Q: The target is a DUF6894 domain-containing protein from Phenylobacterium sp., with this sequence: MSRYYFHVQNGGLLKDEEGTDLEHADAARIEAAKLLGQLVAERPEDIWLGDAFTITVKDDAGLTMFLLDLAVTTSSAAPPCRLTRR

The starting binder is this nanobody: QVQLVESGGGLAQAGGSLRLSCAASGRISRHSIMAWFRQPPGKEREFVAAGTHTLRKTYYADSVKGRFTISRDNAKNTVYLQMNSLKPEDTAVYYCAAGLTFDPYDPDEYSYWGQGTQVTVSS

Predicted structure:
């Protein structure tokens, strides 16, 4: 069991001060993927509005284990985005 | 989908106490924040309290700090607001909210809301 911290950046920082006890880093990879999916489902506009959407996973010693980045790329043929941050 | 249902509202005397409950149906993410907001008569909805899944981090409006306490029973999927030393200005409809939020104080950051429960505090 180790404690992992899931920090979210998308313009601002949501710092995870609680952490989650998981058996090892592979469980933390799965948890990060689930968190990203839920953020996109709950906040679908956010991925279109800014800088990289990143989940940074750290252990309880403060070491970064991995980052999970969501990137979007828009063709020059696409109309300008009109979505706004809610 | 997640549904939130508040209960425990009612009439109290100034100086009295009430405990609000917010039961969640469905699964709330362990990364979600659960919060209480209130809307006083004729005023905008305002933040009251919020907490992380295990309450390692809690947030309180200055007007309620020291009087109100957020707590949680994870086995029942329920969050509580213990309201002590009630004042007439605490009169409002109280709403439970939940979401994956970057700003616990901002009501626009919460994805799930209850229908509200009325709290009335008389002098």
């Amino acid at each position: 069991m180790s404690r992992y911290y899931f920090h979210v950046q998308n313009g601002g920082l949501l710092k995870d001060e609680e952490g989650t006890d998981l058996e090892h880093a592979d469980a933390a990879r799965i948890e990060a993927a689930k968190l990203l999916g839920q953020l996109v489902a709950e906040r679908p506009e956010d991925i279109w509005l800014g800088d990289a959407f990143t989940i940074t996973v750290k252990d309880d010693a403060g070491l970064t284990m991995f980052l999970l980045d969501l990137a979007v790329t828009t063709s020059s043929a696409a109309p300008p985005c009109r979505l706004t941050r809610r | 989908q997640v549904q939130l249902v508040e209960s425990g509202g009612g009439l109290a005397q100034a100086g009295g106490s009430l405990r609000l409950s917010c039961a969640a149906s469905g699964r709330i993410s362990r990364h979600s924040i659960m919060a209480w907001f209130r809307q006083p008569p004729g005023k905008e909805r305002e933040f009251v309290a919020a907490g992380t899944h295990t309450l390692r981090k809690t947030y309180y409006a200055d007007s309620v700090k020291g009087r109100f306490t957020i707590s949680r029973d994870n086995a029942k999927n329920t969050v509580y607001l213990q309201m002590n030393s009630l004042k007439p200005e605490d009169t409002a409809v109280y709403y439970c909210a939940a979401g994956l939020t970057f700003d616990p104080y901002d009501p626009d950051e919460y994805s799930y809301w209850g229908q509200g429960t009325q709290v009335t505090v008389s002098s």

Where do they meet?

A: With each chain numbered sequentially, the binder's CDR1 lies against target F6, T20, E31, L35 and Q38. CDR2 gathers around target E18, and CDR3 covers target V8, L14, Q38, L39, E42 and R43. All structures and outcomes here are computed, and none has been confirmed by experiment. Each variant is built on and compared with the parent, the best design so far.

Q: Is H31I+L100T+Y112H likely to make the binder stickier?

A: No, likely far less sticky. Binder H31 packs against target F6, E31 and L35, L100 against target Q38, L39 and E42, and Y112 grazes target E42. The variant has no reliable pose, and the blame cannot be divided.

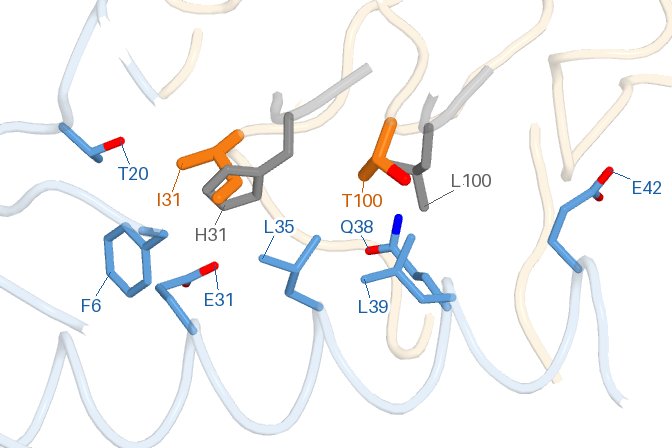
L100T and H31I near target F6, E31, L35 and L39, with old side chains gray, new ones orange and target residues blue. Each close-up shows one of several predicted models, with close polar atoms joined by dashes; only those that persist from model to model count as bonds in the text.

Q: Is H31R+R56L+E109N harmful or helpful to the complex?

A: Very harmful, by prediction. It replaces binder H31, R56 beside target E18, and E109, which forms a salt bridge with target R43. With no dependable pose, the cause stays open.

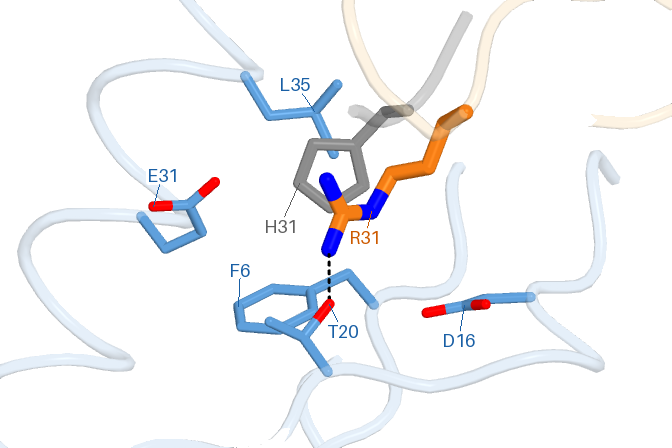
H31R near target F6, E31 and L35.

Q: Would Y112Q bind less well than the parent?

A: Yes, it is predicted to bind less well. This CDR3 tyrosine only brushes target E42, yet the pose becomes uncertain without it. So light a contact does not explain the loss.

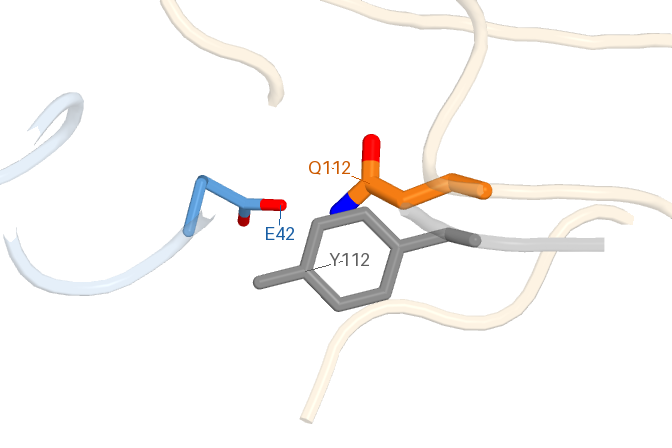
Y112Q beside target E42.

Q: I need a binder at least as good as the parent. Does K57A+T101V+E109D clear that bar?

A: Yes, it is predicted to surpass it by far, and becomes the parent. Binder A57 packs against target E17, which the lysine only grazed, while V101 stays marginal to target L14 and R43. The shorter D109 keeps the salt bridge to target R43 and adds a backbone hydrogen bond. Binder S111 gains a hydrogen bond to target R86, and R56 gains a backbone bond to target E18 as H53 loses one. No single mutation can take the credit.

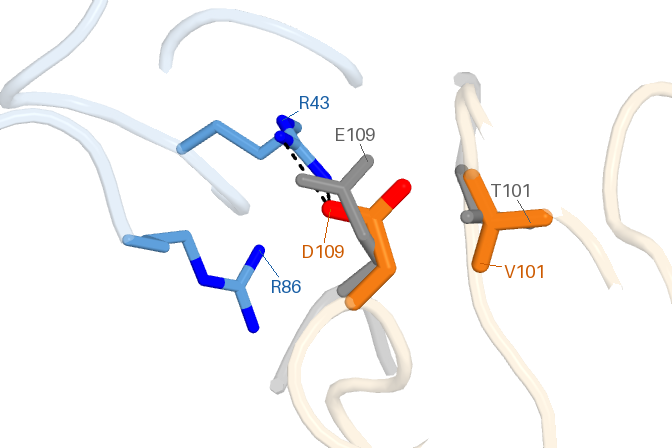
E109D and T101V near target R43 and R86.

Q: Does T52S+H53R+P104G leave binding intact?

A: No, predicted binding is badly impaired, with no trustworthy pose. Binder T52 hydrogen-bonds to target E18, H53 skims it, and P104 has no lasting contact. Trading proline for glycine might loosen CDR3, but that effect is not isolated.

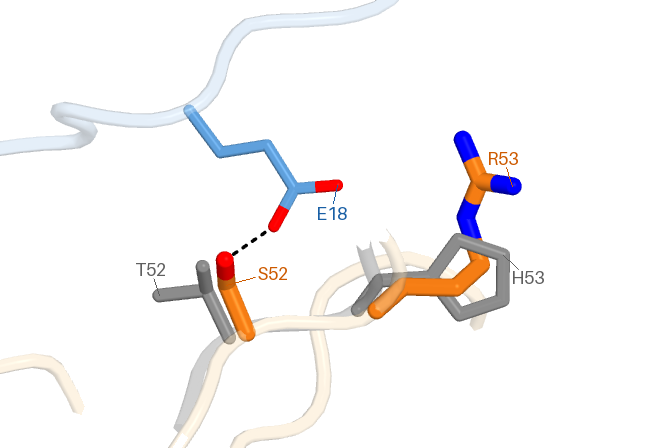
T52S and H53R beside target E18.

Q: Does H31I alone favour binding or disfavour it?

A: It strongly disfavours it in the prediction, leaving the pose unresolved. The histidine packs against target F6 and L35 and hydrogen-bonds to target E31. Isoleucine offers neither a flat ring nor a polar group.

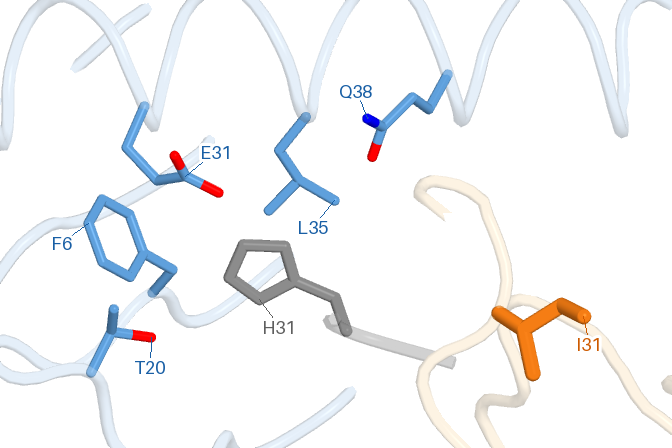
H31I, laid onto the parent's pose, near target F6, E31 and L35.

Q: Is H31N likely to make the binder stickier?

A: No, likely much less sticky. Asparagine still touches target L35 but loses target F6 and the bond to E31. Polarity without the ring seems insufficient.

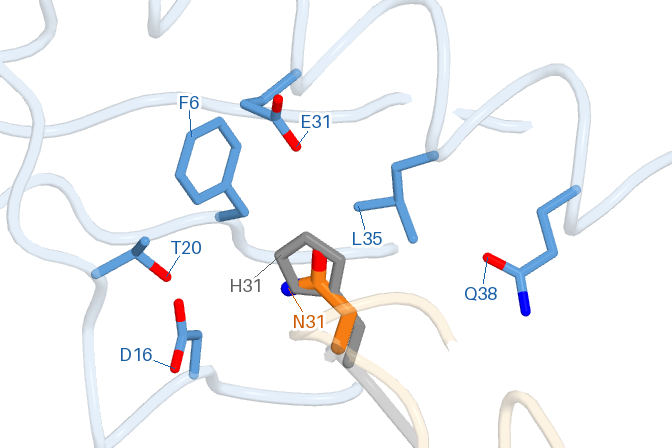
H31N near target F6, E31 and L35.

Q: Is L100H harmful or helpful?

A: It is predicted to be very harmful, and no convincing pose emerges. Binder L100 nestles against target Q38, L39 and E42, while its backbone bonds to E42 and R43. A polar ring probably fits this spot less well than a greasy leucine.

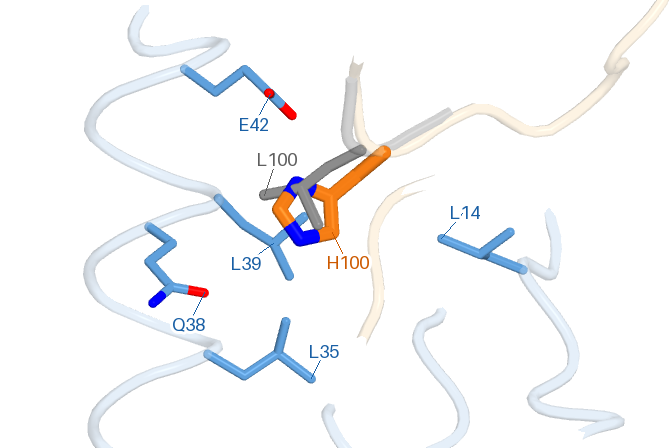
L100H among target L35, Q38, L39 and E42.

Q: Would S29M bind less well than the parent?

A: Yes, far less well, the prediction says, with no settled pose. Binder S29 hydrogen-bonds to target Q38. Methionine removes the hydroxyl and adds bulk, and either could matter.

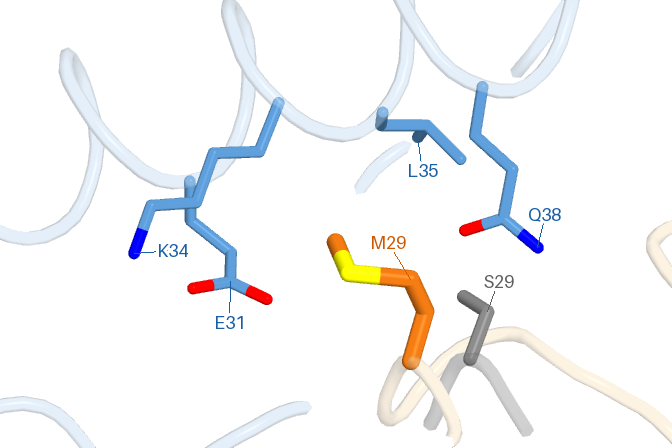
S29M near target K34, L35 and Q38.

Q: Does V101I at least match the parent?

A: No, it is expected to fall far short. Both side chains only graze target L14 and R43, but binder R56 loses its packing on target R3 and its backbone bonds with E18. The extra carbon may shift the binder, though the local contacts do not show how.

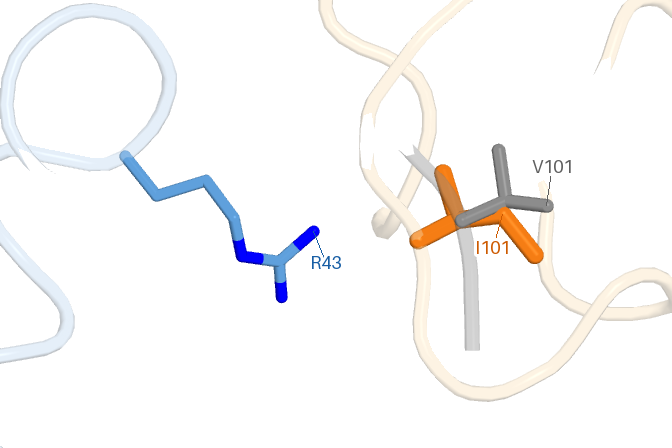
V101I beside target R43.

Q: Does G99H leave binding intact?

A: No, it severely impairs predicted binding. The glycine skims target E42, while histidine finds no stable partner. Binder Y112 gains contact with target E42, but L100 loses its backbone bonds to E42 and R43, and F102 leaves target V8. A side chain here may distort CDR3.

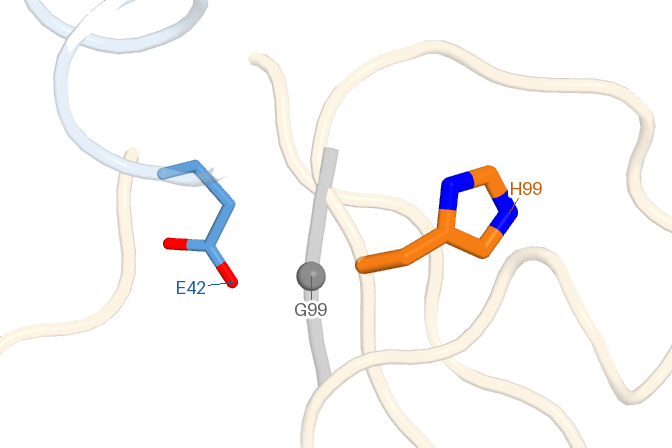
G99H near target E42.

Q: Does R30G favour binding or disfavour it?

A: It disfavours predicted binding. Binder R30 rests on target T20, and glycine has no side chain to replace that contact. The bond from binder S111 to target R86 also disappears.

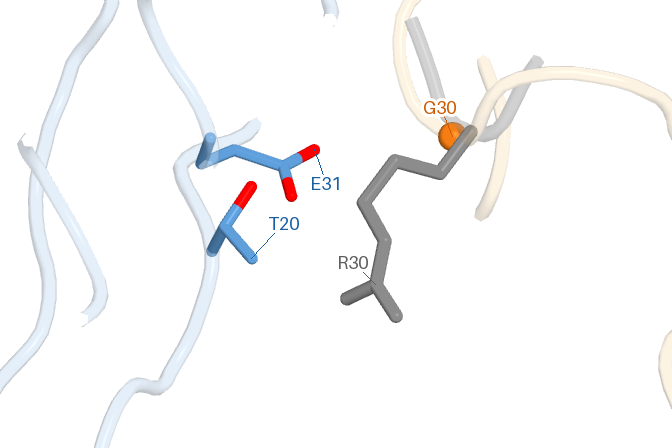
R30G near target T20 and E31.

Q: Is F102Y likely to make the binder stickier?

A: Yes, likely stickier, and it becomes the parent. Tyrosine keeps the ring's packing against target V8, L13, L14 and R43, and binder Y112 now leans on target E42. The hydroxyl may suit the polar rim of this hydrophobic patch, though no new hydrogen bond appears.

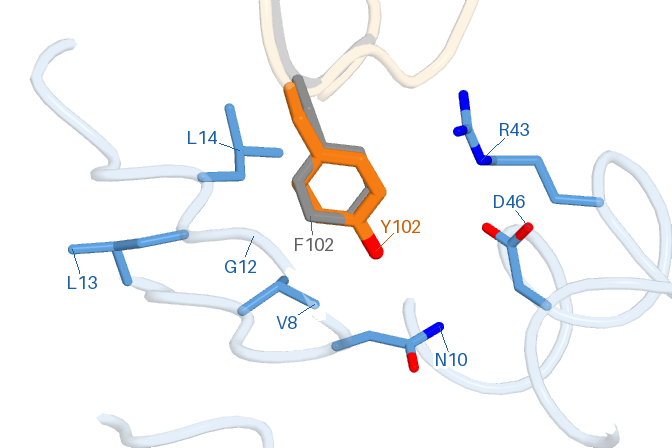
F102Y among target V8, L13, L14 and R43.

Q: Is R56N harmful or helpful?

A: Very harmful, as modelled. Binder R56 packs against target R3, despite their like charges, and against E18, with which it makes a backbone bond. Asparagine still touches target E18 and bonds to the backbone of E17, but loses the other contacts. Arginine's reach apparently outweighs any repulsion.

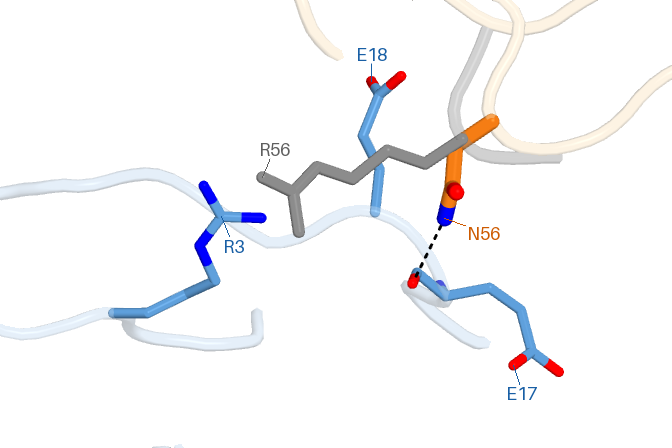
R56N near target R3, E17 and E18.

Q: Would T52S alone bind less well than the parent?

A: No, it is predicted to bind about as well, and the parent stays. Serine keeps both the hydrogen bond and the packing with target E18, so threonine's methyl group seems dispensable.

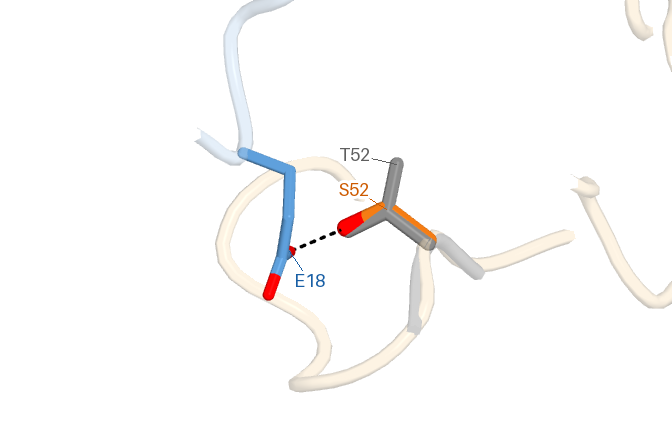
T52S beside target E18.

Q: Does H31F at least match the parent?

A: No, it falls far short in the prediction. Phenylalanine keeps the packing against target F6 and L35 but cannot hydrogen-bond to E31. Together with H31I and H31N, this suggests the position needs both ring and polar group.

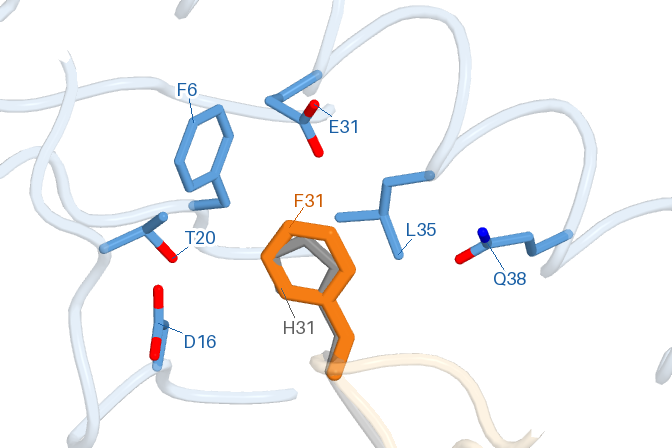
H31F near target F6, E31 and L35.

Q: Does H31R+S32Y+T52S leave binding intact?

A: No, predicted binding suffers greatly. Binder R31 keeps the packing on target F6 and L35, forms a salt bridge with E31 and bonds to T20. Binder Y32 reaches target E42, where serine had no regular contact, and S52 still holds target E18. However, backbone bonds from binder R56 to target E18 and binder L100 to target E42 vanish. Since T52S alone is neutral, suspicion falls on the CDR1 pair.

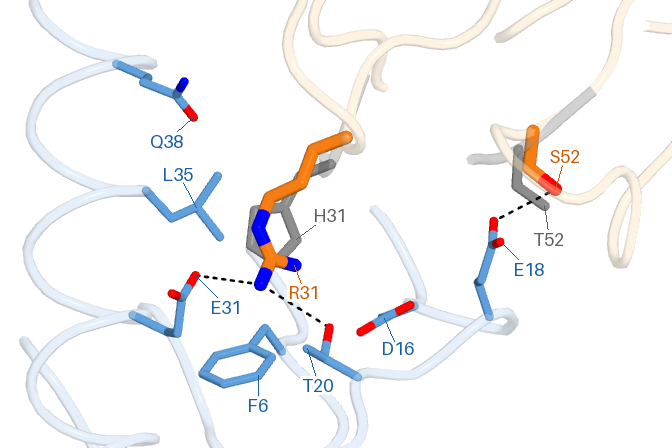
H31R and T52S near target F6, E18, T20, E31 and L35.

Q: Which design is best overall?

A: The one carrying K57A+T101V+F102Y+E109D, with a confidently modelled interface and far better predicted binding than the start: QVQLVESGGGLAQAGGSLRLSCAASGRISRHSIMAWFRQPPGKEREFVAAGTHTLRATYYADSVKGRFTISRDNAKNTVYLQMNSLKPEDTAVYYCAAGLVYDPYDPDDYSYWGQGTQVTVSS

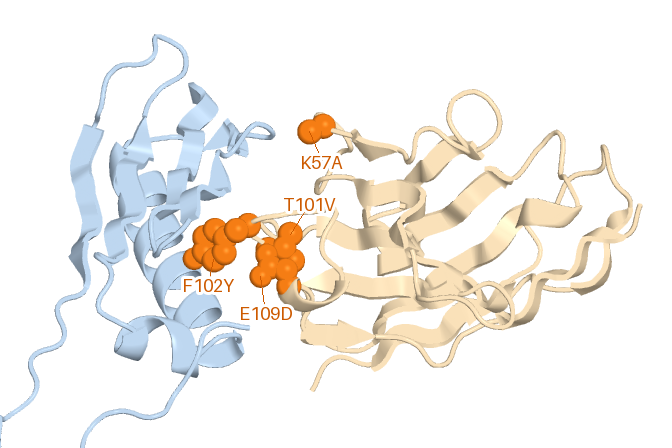
The final complex, with the target pale blue, the binder pale orange and the changed side chains as orange spheres.

Q: What does this target want from a binder?

A: In CDR1, the predictions favour histidine at 31, packing on target F6 and L35 while bonding to E31. They also favour serine at 29 for target Q38, and arginine at 30 for target T20 and E31. In CDR2, they favour a small hydroxyl at 52 and the long arginine at 56, which join binder T54 around target E18.

In CDR3, they favour glycine at 99, leucine at 100 against target L39, and tyrosine at 102 on the target's V8, L13 and L14 patch. Binder D109 pairs with target R43, while S111 and Y112 meet target E42. Binder A57, V101 and D109 are supported as a set.

The predictions argue against replacing binder H31, adding bulk at 29, 99 or 101, putting a polar ring at 100, or shortening 30, 56 or 112. New side-chain contacts seem a poor trade when the backbone bonds to target E18, E42 and R43 are lost.